# Interface mutations in a nanobody against a clan AA aspartic protease

The starting design is a nanobody that sits against a largely β-strand surface of a clan AA aspartic protease from the TACK group, making contact mainly through CDR3. All structures and binding changes here are computed predictions, unconfirmed by measurement.

Target sequence: MSCSESYDEARRPPAPKVAAELENPVTGRGLKTALYLDTGFDGTILLTSDLWEKLELGLAELDEDVYALHGGYLPVRLTPALARVSICGAWRGLVKVYLHPLARRALLGRGIVNRLYAYLAGPEGRLVVSRAPLGPGGPPGARNKCQKPGV

Starting design: QVQLVETGGGLVQAGGSLRLSCAASGRTSGISVMAWFRQAPGTEREFVALIIKTGATLYADSVKGRFVISRDNDKNMAYLQMNSLKSEDTAIYYCGATFSIDIDEDNPEGDIDYWGQGTQVTVSS

Structure prediction before any mutation:
């Protein structure tokens, strides 16, 4: 299963994103949103306060201390919760998600990205995610151009 | 460094019930997920049920409404109550565990780090 998503053209520069469905496993409350790809985030999904409140994820909160640096220096406590997620139909699971109280965007991090084949077609403004490798040659434009004779 | 031991397997008549237990020992602090899988002869091992330390559960469609998974976090035990047993439930049942809370819903086996030796369940008509 795979999906192809256009970058968010309203960002400067345009940003890779994917559609996601999130669900509170305690209440069944769900919503659809965009998650911005961020391989610098080592968790699964980072949520804004707005999304957290709409999902009522305080009811699925986990009891652990998690901190991140805002702006590279300011410690901020992240609040973890259990959520059911579907990443544009390519991947689904039950995962720990994180509220960052100062976050302006919801992020998709390495905790899920590392379970997917993710192709950034920047000149085309497209992000492709797949549960399995694409066929021979990979996604459009993803030829093995880095292999050289004699390396 | 986690050992898992299953008990409670045996022979049971169709329509009957059986309760499996899985005891975890060793470095058990932080076990997030305990799970049951099963394998019948000539088939691949298949997911049965899992339970997260929070109490959240996931069941295979084939056992929903008949099997109930539970756990005792203080004793590092997981249990599988199997009701309304069918001949198709005959298999070796394996306990699994992982420290990760993150579970791929379409392939939970890939997230399991530790396995028990299995216990045989045989359902006769």
């Amino acid at each position: 299963m795979s999906c192809s998503e256009s970058y968010d053209e309203a960002r400067r520069p345009p940003a890779p994103k994917v559609a996601a469905e999130l669900e509170n496993p305690v209440t069944g409350r769900g919503l659809k949103t965009a998650l911005y790809l961020d391989t610098g985030f080592d968790g699964t999904i980072l949520l804004t306060s707005d999304l957290w409140e709409k999902l009522e994820l305080g009811l699925a909160e986990l009891d652990e201390d998690v901190y991140a640096l805002h702006g590279g220096y300011l410690p901020v406590r992240l609040t973890p919760a259990l959520a059911r997620v579907s990443i544009c139909g390519a991947w689904r699971g039950l995962v720990k998600v994180y509220l960052h109280p100062l976050a302006r965007r919801a992020l998709l991090g390495r905790g899920i990205v590392n379970r997917l084949y993710a192709y950034l077609a920047g000149p085309e403004g497209r992000l492709v995610v797949s549960r399995a490798p694409l066929g021979p040659g990979g996604p459009p434009g993803a030829r093995n151009k880095c292999q050289k004779p004699g390396v | 460094q986690v050992q898992l031991v299953e008990t409670g397997g045996g022979l049971v008549q169709a329509g009957g019930s059986l309760r499996l237990s899985c005891a975890a020992s060793g470095r058990t602090s932080g076990i997030s997920v305990m799970a049951w899988f099963r394998q019948a002869p000539g088939t691949e091992r298949e997911f049965v049920a899992l339970i997260i330390k929070t109490g959240a559960t996931l069941y295979a469609d084939s056992v929903k409404g008949r099997f109930v998974i539970s756990r005792d976090n203080d004793k590092n035990m997981a249990y599988l109550q199997m009701n309304s047993l069918k001949s198709e439930d005959t298999a070796i049942y394996y306990c699994g565990a992982t420290f990760s809370i993150d579970i791929d819903e379409d392939n939970p086996e890939g997230d399991i780090d530790y396995w028990g030796q299995g216990t045989q369940v045989t359902v006769s008509s």

Numbering is sequential along each chain, with no antibody scheme. Binder I52 in CDR2 rests on target L82 and L94, and binder I101 on target L62, L82 and K96. Binder D102 and I103 hydrogen-bond to the target backbone. Salt bridges link binder D104, E105, D106 and D111 to a set of target arginines: R84, R92, R115 and R131.

## Round 1: T54A and I103S

In silico, the T54A/I103S variant's affinity falls far below that of the start. Binder T54 only grazes target L62 and L82, while binder I103 pairs its backbone with target L94. The variant cannot be placed reliably, so the cause is unclear. The start remains the running best.

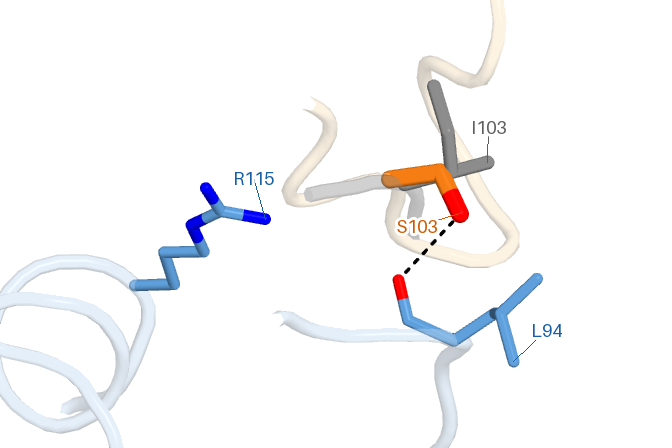
I103S near target L94 and R115, with the old side chain gray, the new one orange and target residues blue. Here and below, any dashes link polar atoms that lie close in one sampled model; some don't hold up in repeat predictions, and the text doesn't count them.

## Round 2: D102P and E105D

The D102P/E105D variant shows much poorer predicted binding and is discarded. Proline gives up the hydrogen bond to target K96 and lies against target T44, W91, I112 and R115. Binder D105 keeps the salt bridge to target R92 but not R84, plausibly because aspartate is shorter. Either mutation could be responsible.

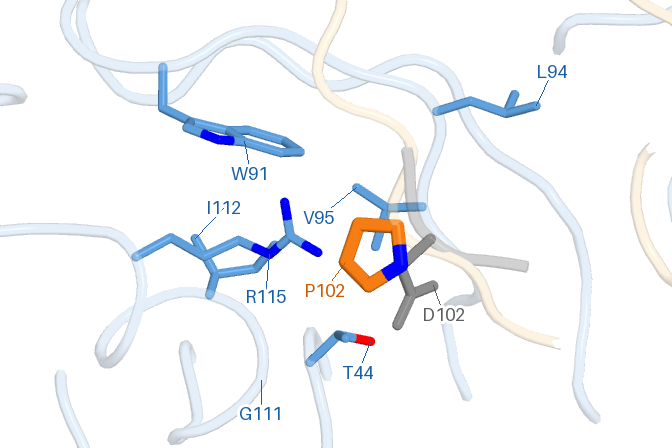
D102P among target T44, W91, V95, I112 and R115.

## Round 3: D106L

With D106L in place, the binder is expected to hold the target more loosely, so aspartate stays. Leucine touches target M1, R92 and R131 but cannot form the salt bridge to R92. Nonpolar contact appears to be a poor substitute for charge pairing here.

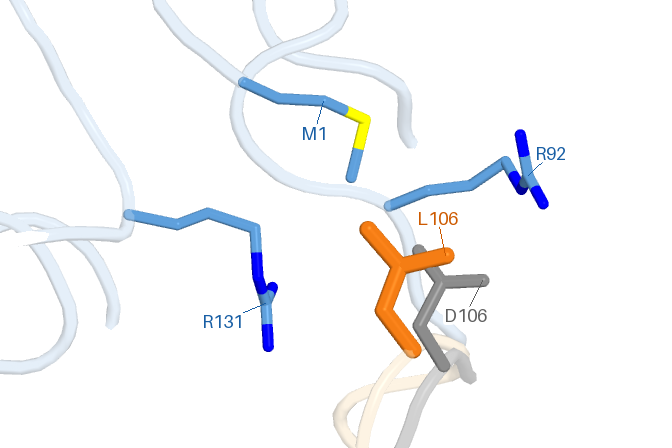
D106L beside target M1, R92 and R131.

## Round 4: A56G and E105D

The A56G/E105D variant is dropped, with far worse modelled binding. Binder A56 has little contact to lose, whereas binder E105 bridges target R84 and R92. No dependable pose emerges. Both variants carrying E105D fare badly, which suggests that glutamate's reach matters, though neither isolates it.

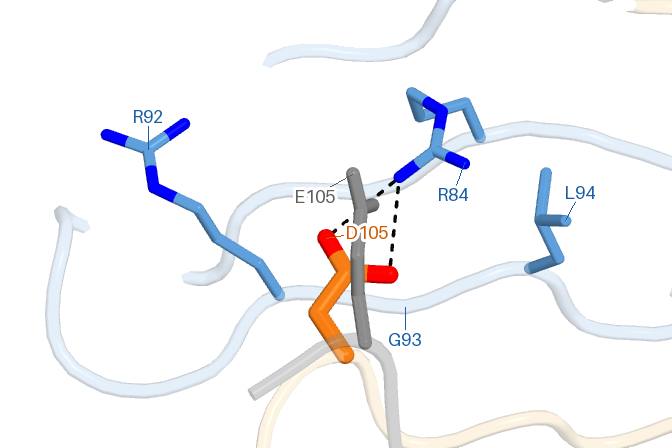
E105D with target R84, R92, G93 and L94.

## Round 5: A56I

For A56I, the prediction is better binding. Alanine scarcely reaches target L82, while isoleucine packs against both L82 and target P25. The larger branched side chain probably covers a hydrophobic patch that alanine leaves open. This variant becomes the running best.

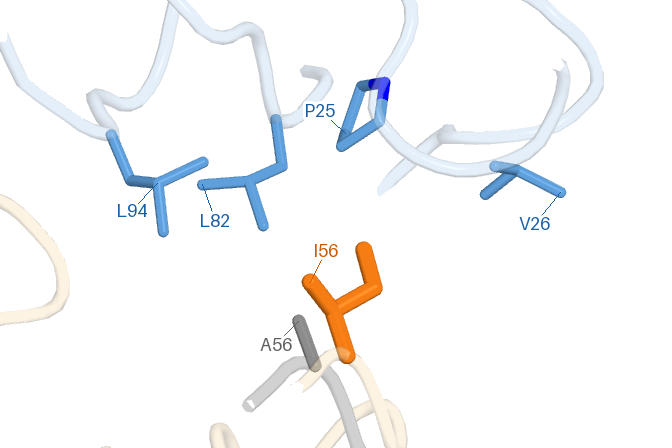
A56I beside target P25, V26, L82 and L94.

## Round 6: I31P and I101Y

The pair I31P and I101Y outperforms the running best in computed binding, and both are carried forward. Binder position 31, in CDR1, makes no lasting contact before or after. Tyrosine stays on target L62 and L82 and leaves K96. Its ring may suit the leucines, or proline may stiffen CDR1, but the contacts do not settle this.

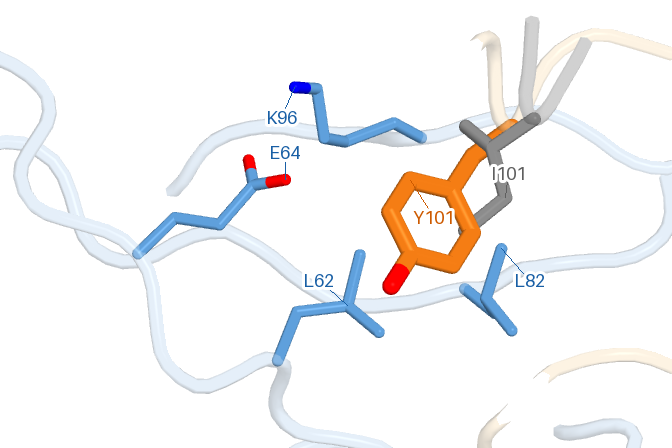
I101Y with target L62, E64, L82 and K96.

## Round 7: I56T and D111S

The I56T/D111S variant's computed affinity declines relative to the running best, and neither mutation is kept. Binder I56 by now covers target P25, V26 and L82, of which threonine retains only L82. Serine loses the salt bridge to target R115. Binder Y101 also slips off target L82, and binder D104 loses a hydrogen bond to target W91, so several losses may contribute.

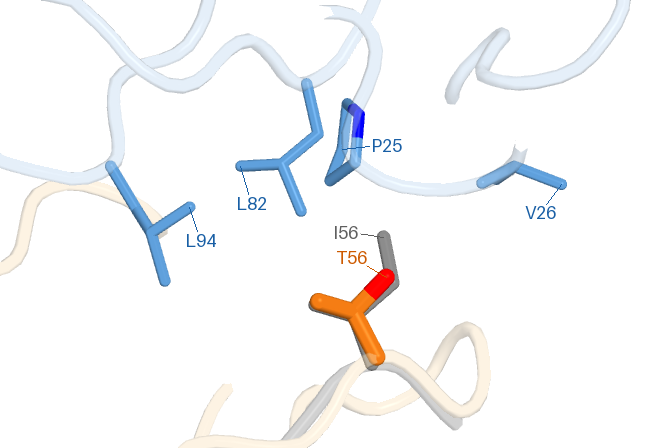
I56T near target P25, V26, L82 and L94.

## Round 8: I52T and T57A

The I52T/T57A variant shows better predicted binding and becomes the running best. Binder T52 keeps contact with target L82 but not L94, and neither residue at binder position 57 engages the target consistently. Binder L58 newly packs against target R84. CDR2 may settle more favorably, although neither mutation can be credited alone.

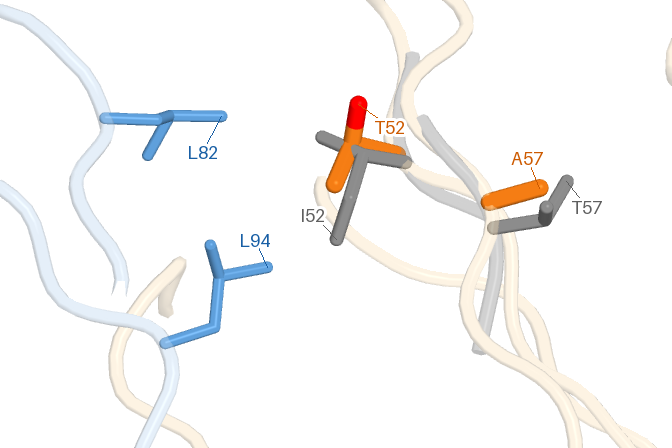
I52T and T57A with target L82 and L94.

## Round 9: D104K and D106Y

Once D104K and D106Y are introduced, the binder is predicted to bind far more loosely, and both are rejected. Both new residues contact target W91, but the aspartates' salt bridges to target R92 and R131 disappear. Target R115 also switches partners from binder D111 to D102. Removing acids and adding a positive charge among arginines probably outweighs the tyrosine's new contacts.

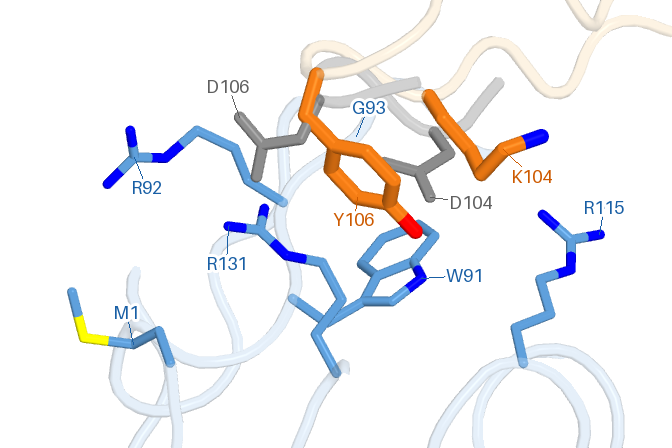
D104K and D106Y among target W91, R92, R115 and R131.

## Round 10: I56V and I103E

The I56V/I103E variant is set aside, with much worse computed binding and no trustworthy pose. Valine shortens the side chain that covers target P25, V26 and L82. Glutamate adds charge where the binder backbone pairs with target L94. Together with round 1, this hints that position 103 tolerates polar residues poorly, though it is never changed alone.

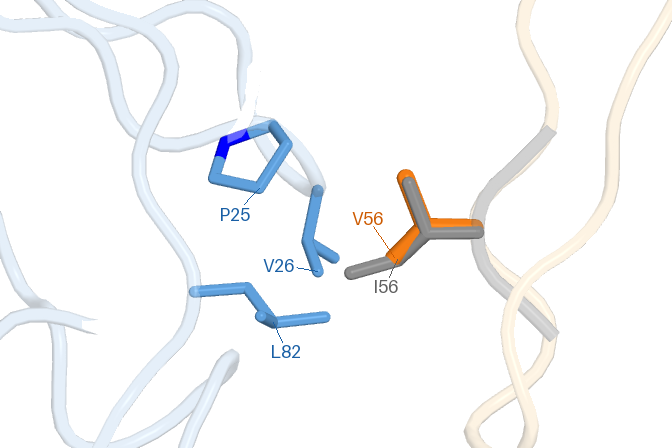
I56V, overlaid on the earlier design's pose, near target P25, V26 and L82.

## Round 11: L58I and Y101G

For L58I with Y101G, the expectation is worse binding, so the running best stands. Binder I58 keeps target L94 but loses R84. Glycine removes the ring that lies on target L62 and L82, leaving only glancing contacts. Lost packing and a more flexible CDR3 are both plausible causes.

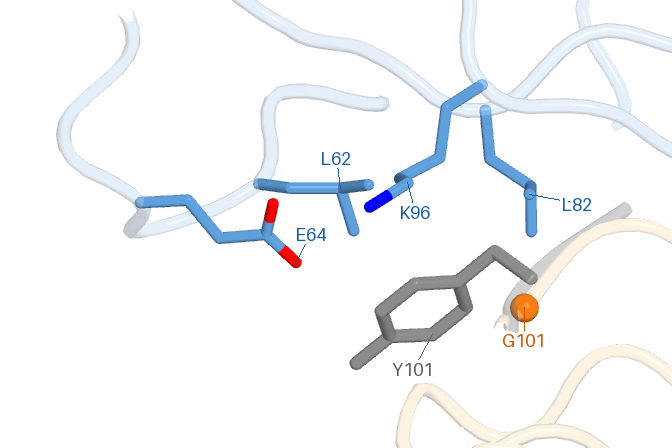
Y101G beside target L62, E64, L82 and K96.

## Round 12: I56A and Y101F

The pair I56A and Y101F falls far short of the running best in predicted binding and is not retained. Phenylalanine preserves contact with target L62 and L82, whereas alanine loses target V26 and only brushes P25 and L82. Binder E105 also leaves target G93. Round 5 points to I56A as a likely contributor, but the missing tyrosine hydroxyl may matter too.

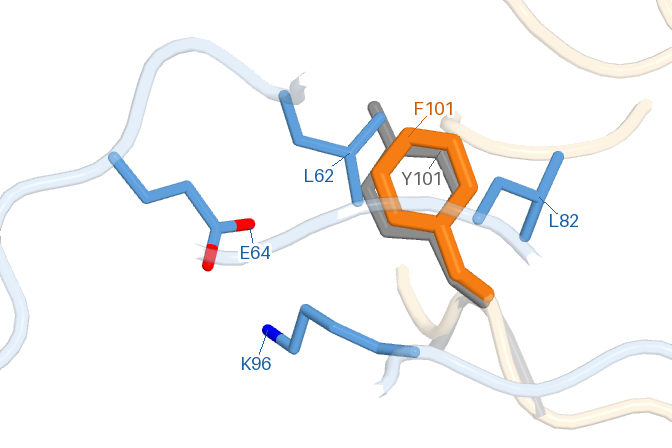
Y101F with target L62, E64, L82 and K96.

## Round 13: D111N

In silico, the D111N variant's affinity drops below that of the running best, so aspartate stays. Asparagine is similar in size but neutral, and the salt bridge to target R115 fades to a marginal contact. The charge itself appears useful, consistent with D111S in round 7.

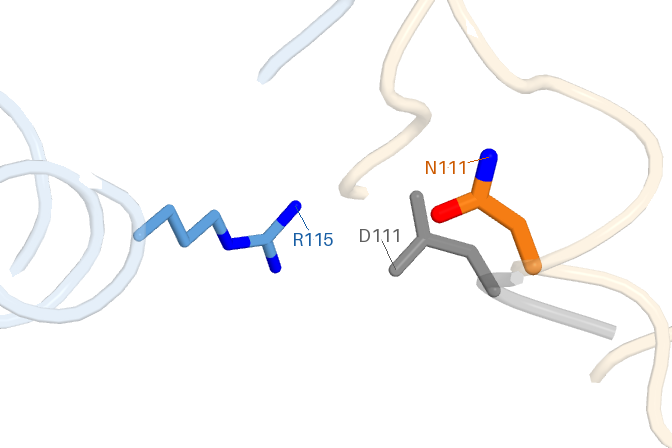
D111N beside target R115.

## Round 14: T54N and D102I

The T54N/D102I variant shows poorer modelled binding and is discarded. Binder position 54 remains at the fringe of the interface. Binder D102 rests on target V95 and hydrogen-bonds to target K96 and R115, while isoleucine instead packs against target W91 and R115. A new backbone bond from binder Y101 to target K96 apparently does not compensate.

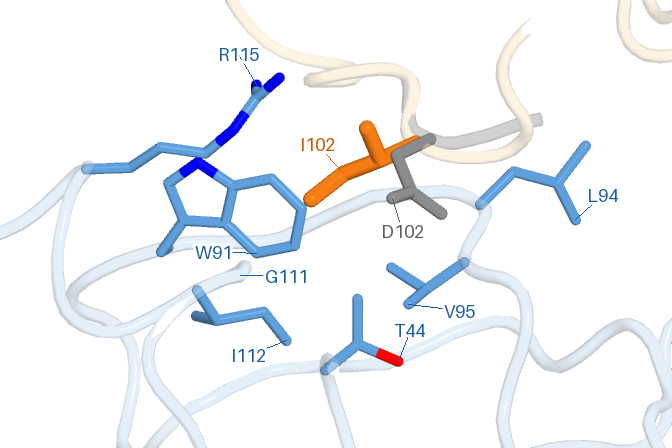
D102I among target W91, V95 and R115.

## Round 15: D102W and D106T

With D102W and D106T in place, the binder is expected to bind much more weakly, and neither is kept. Tryptophan spreads across target T44, W91, V95, G111, I112 and R115 but loses the aspartate's hydrogen bonds. Threonine exchanges salt bridges to target R92 and R131 for a hydrogen bond to R131. Broader packing seems unable to replace these polar interactions.

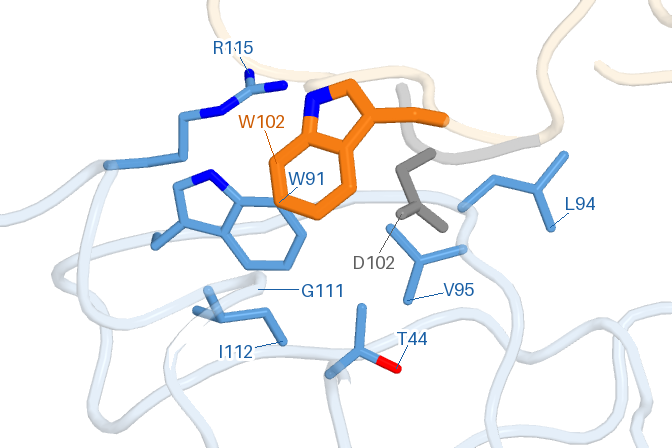
D102W among target T44, W91, V95, G111, I112 and R115.

## Round 16: D104V and E105Y

The D104V/E105Y variant is dropped, with far worse predicted binding. Valine contacts target L94 and tyrosine lies on target R92 and G93, but these positions no longer form salt bridges to target R84, R92 and R131. In CDR2, binder T52 and I56 both leave target L82, suggesting that the acids help position the whole binder.

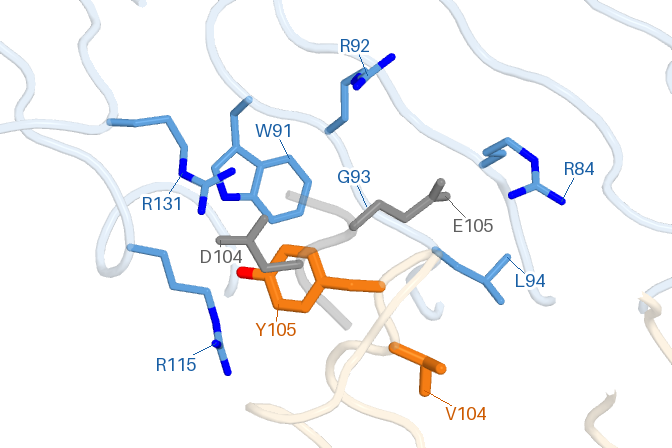
D104V and E105Y with target R84, W91, R92, L94 and R131.

## The best design and what the target favors

The best design overall comes from round 8 and carries I31P, I52T, A56I, T57A and I101Y. Its predicted binding is far better than the start's, and its interface is modelled with confidence.

Final design: QVQLVETGGGLVQAGGSLRLSCAASGRTSGPSVMAWFRQAPGTEREFVALITKTGIALYADSVKGRFVISRDNDKNMAYLQMNSLKSEDTAIYYCGATFSYDIDEDNPEGDIDYWGQGTQVTVSS

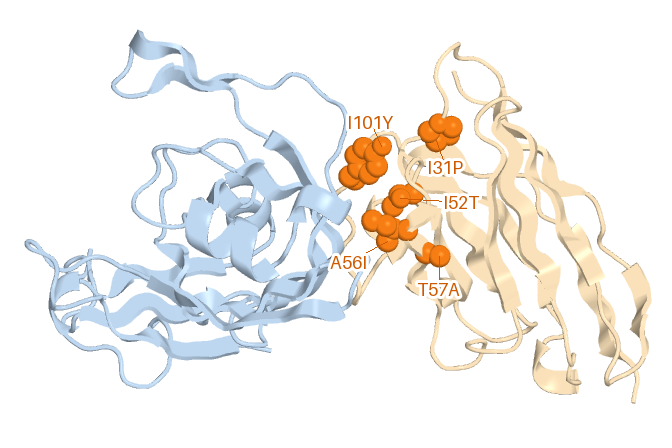
The whole final complex, with the target pale blue, the binder pale orange and side chains that differ from the start as orange spheres.

The predictions favor hydrophobic cover over target P25, V26, L62, L82 and L94. Binder I56 has the most direct support, while Y101, L58 and the smaller T52 are supported only through paired mutations.

They also favor an acidic CDR3 facing the target's arginines. Single mutations support binder D106 and D111, and paired ones support D104 and the longer E105. Binder D102 and I103 supply hydrogen bonds to the target backbone and are best retained. The predictions argue against neutralizing or reversing these charges, trading them for bulk, placing polar residues at binder position 103, or shrinking the side chain at binder position 56.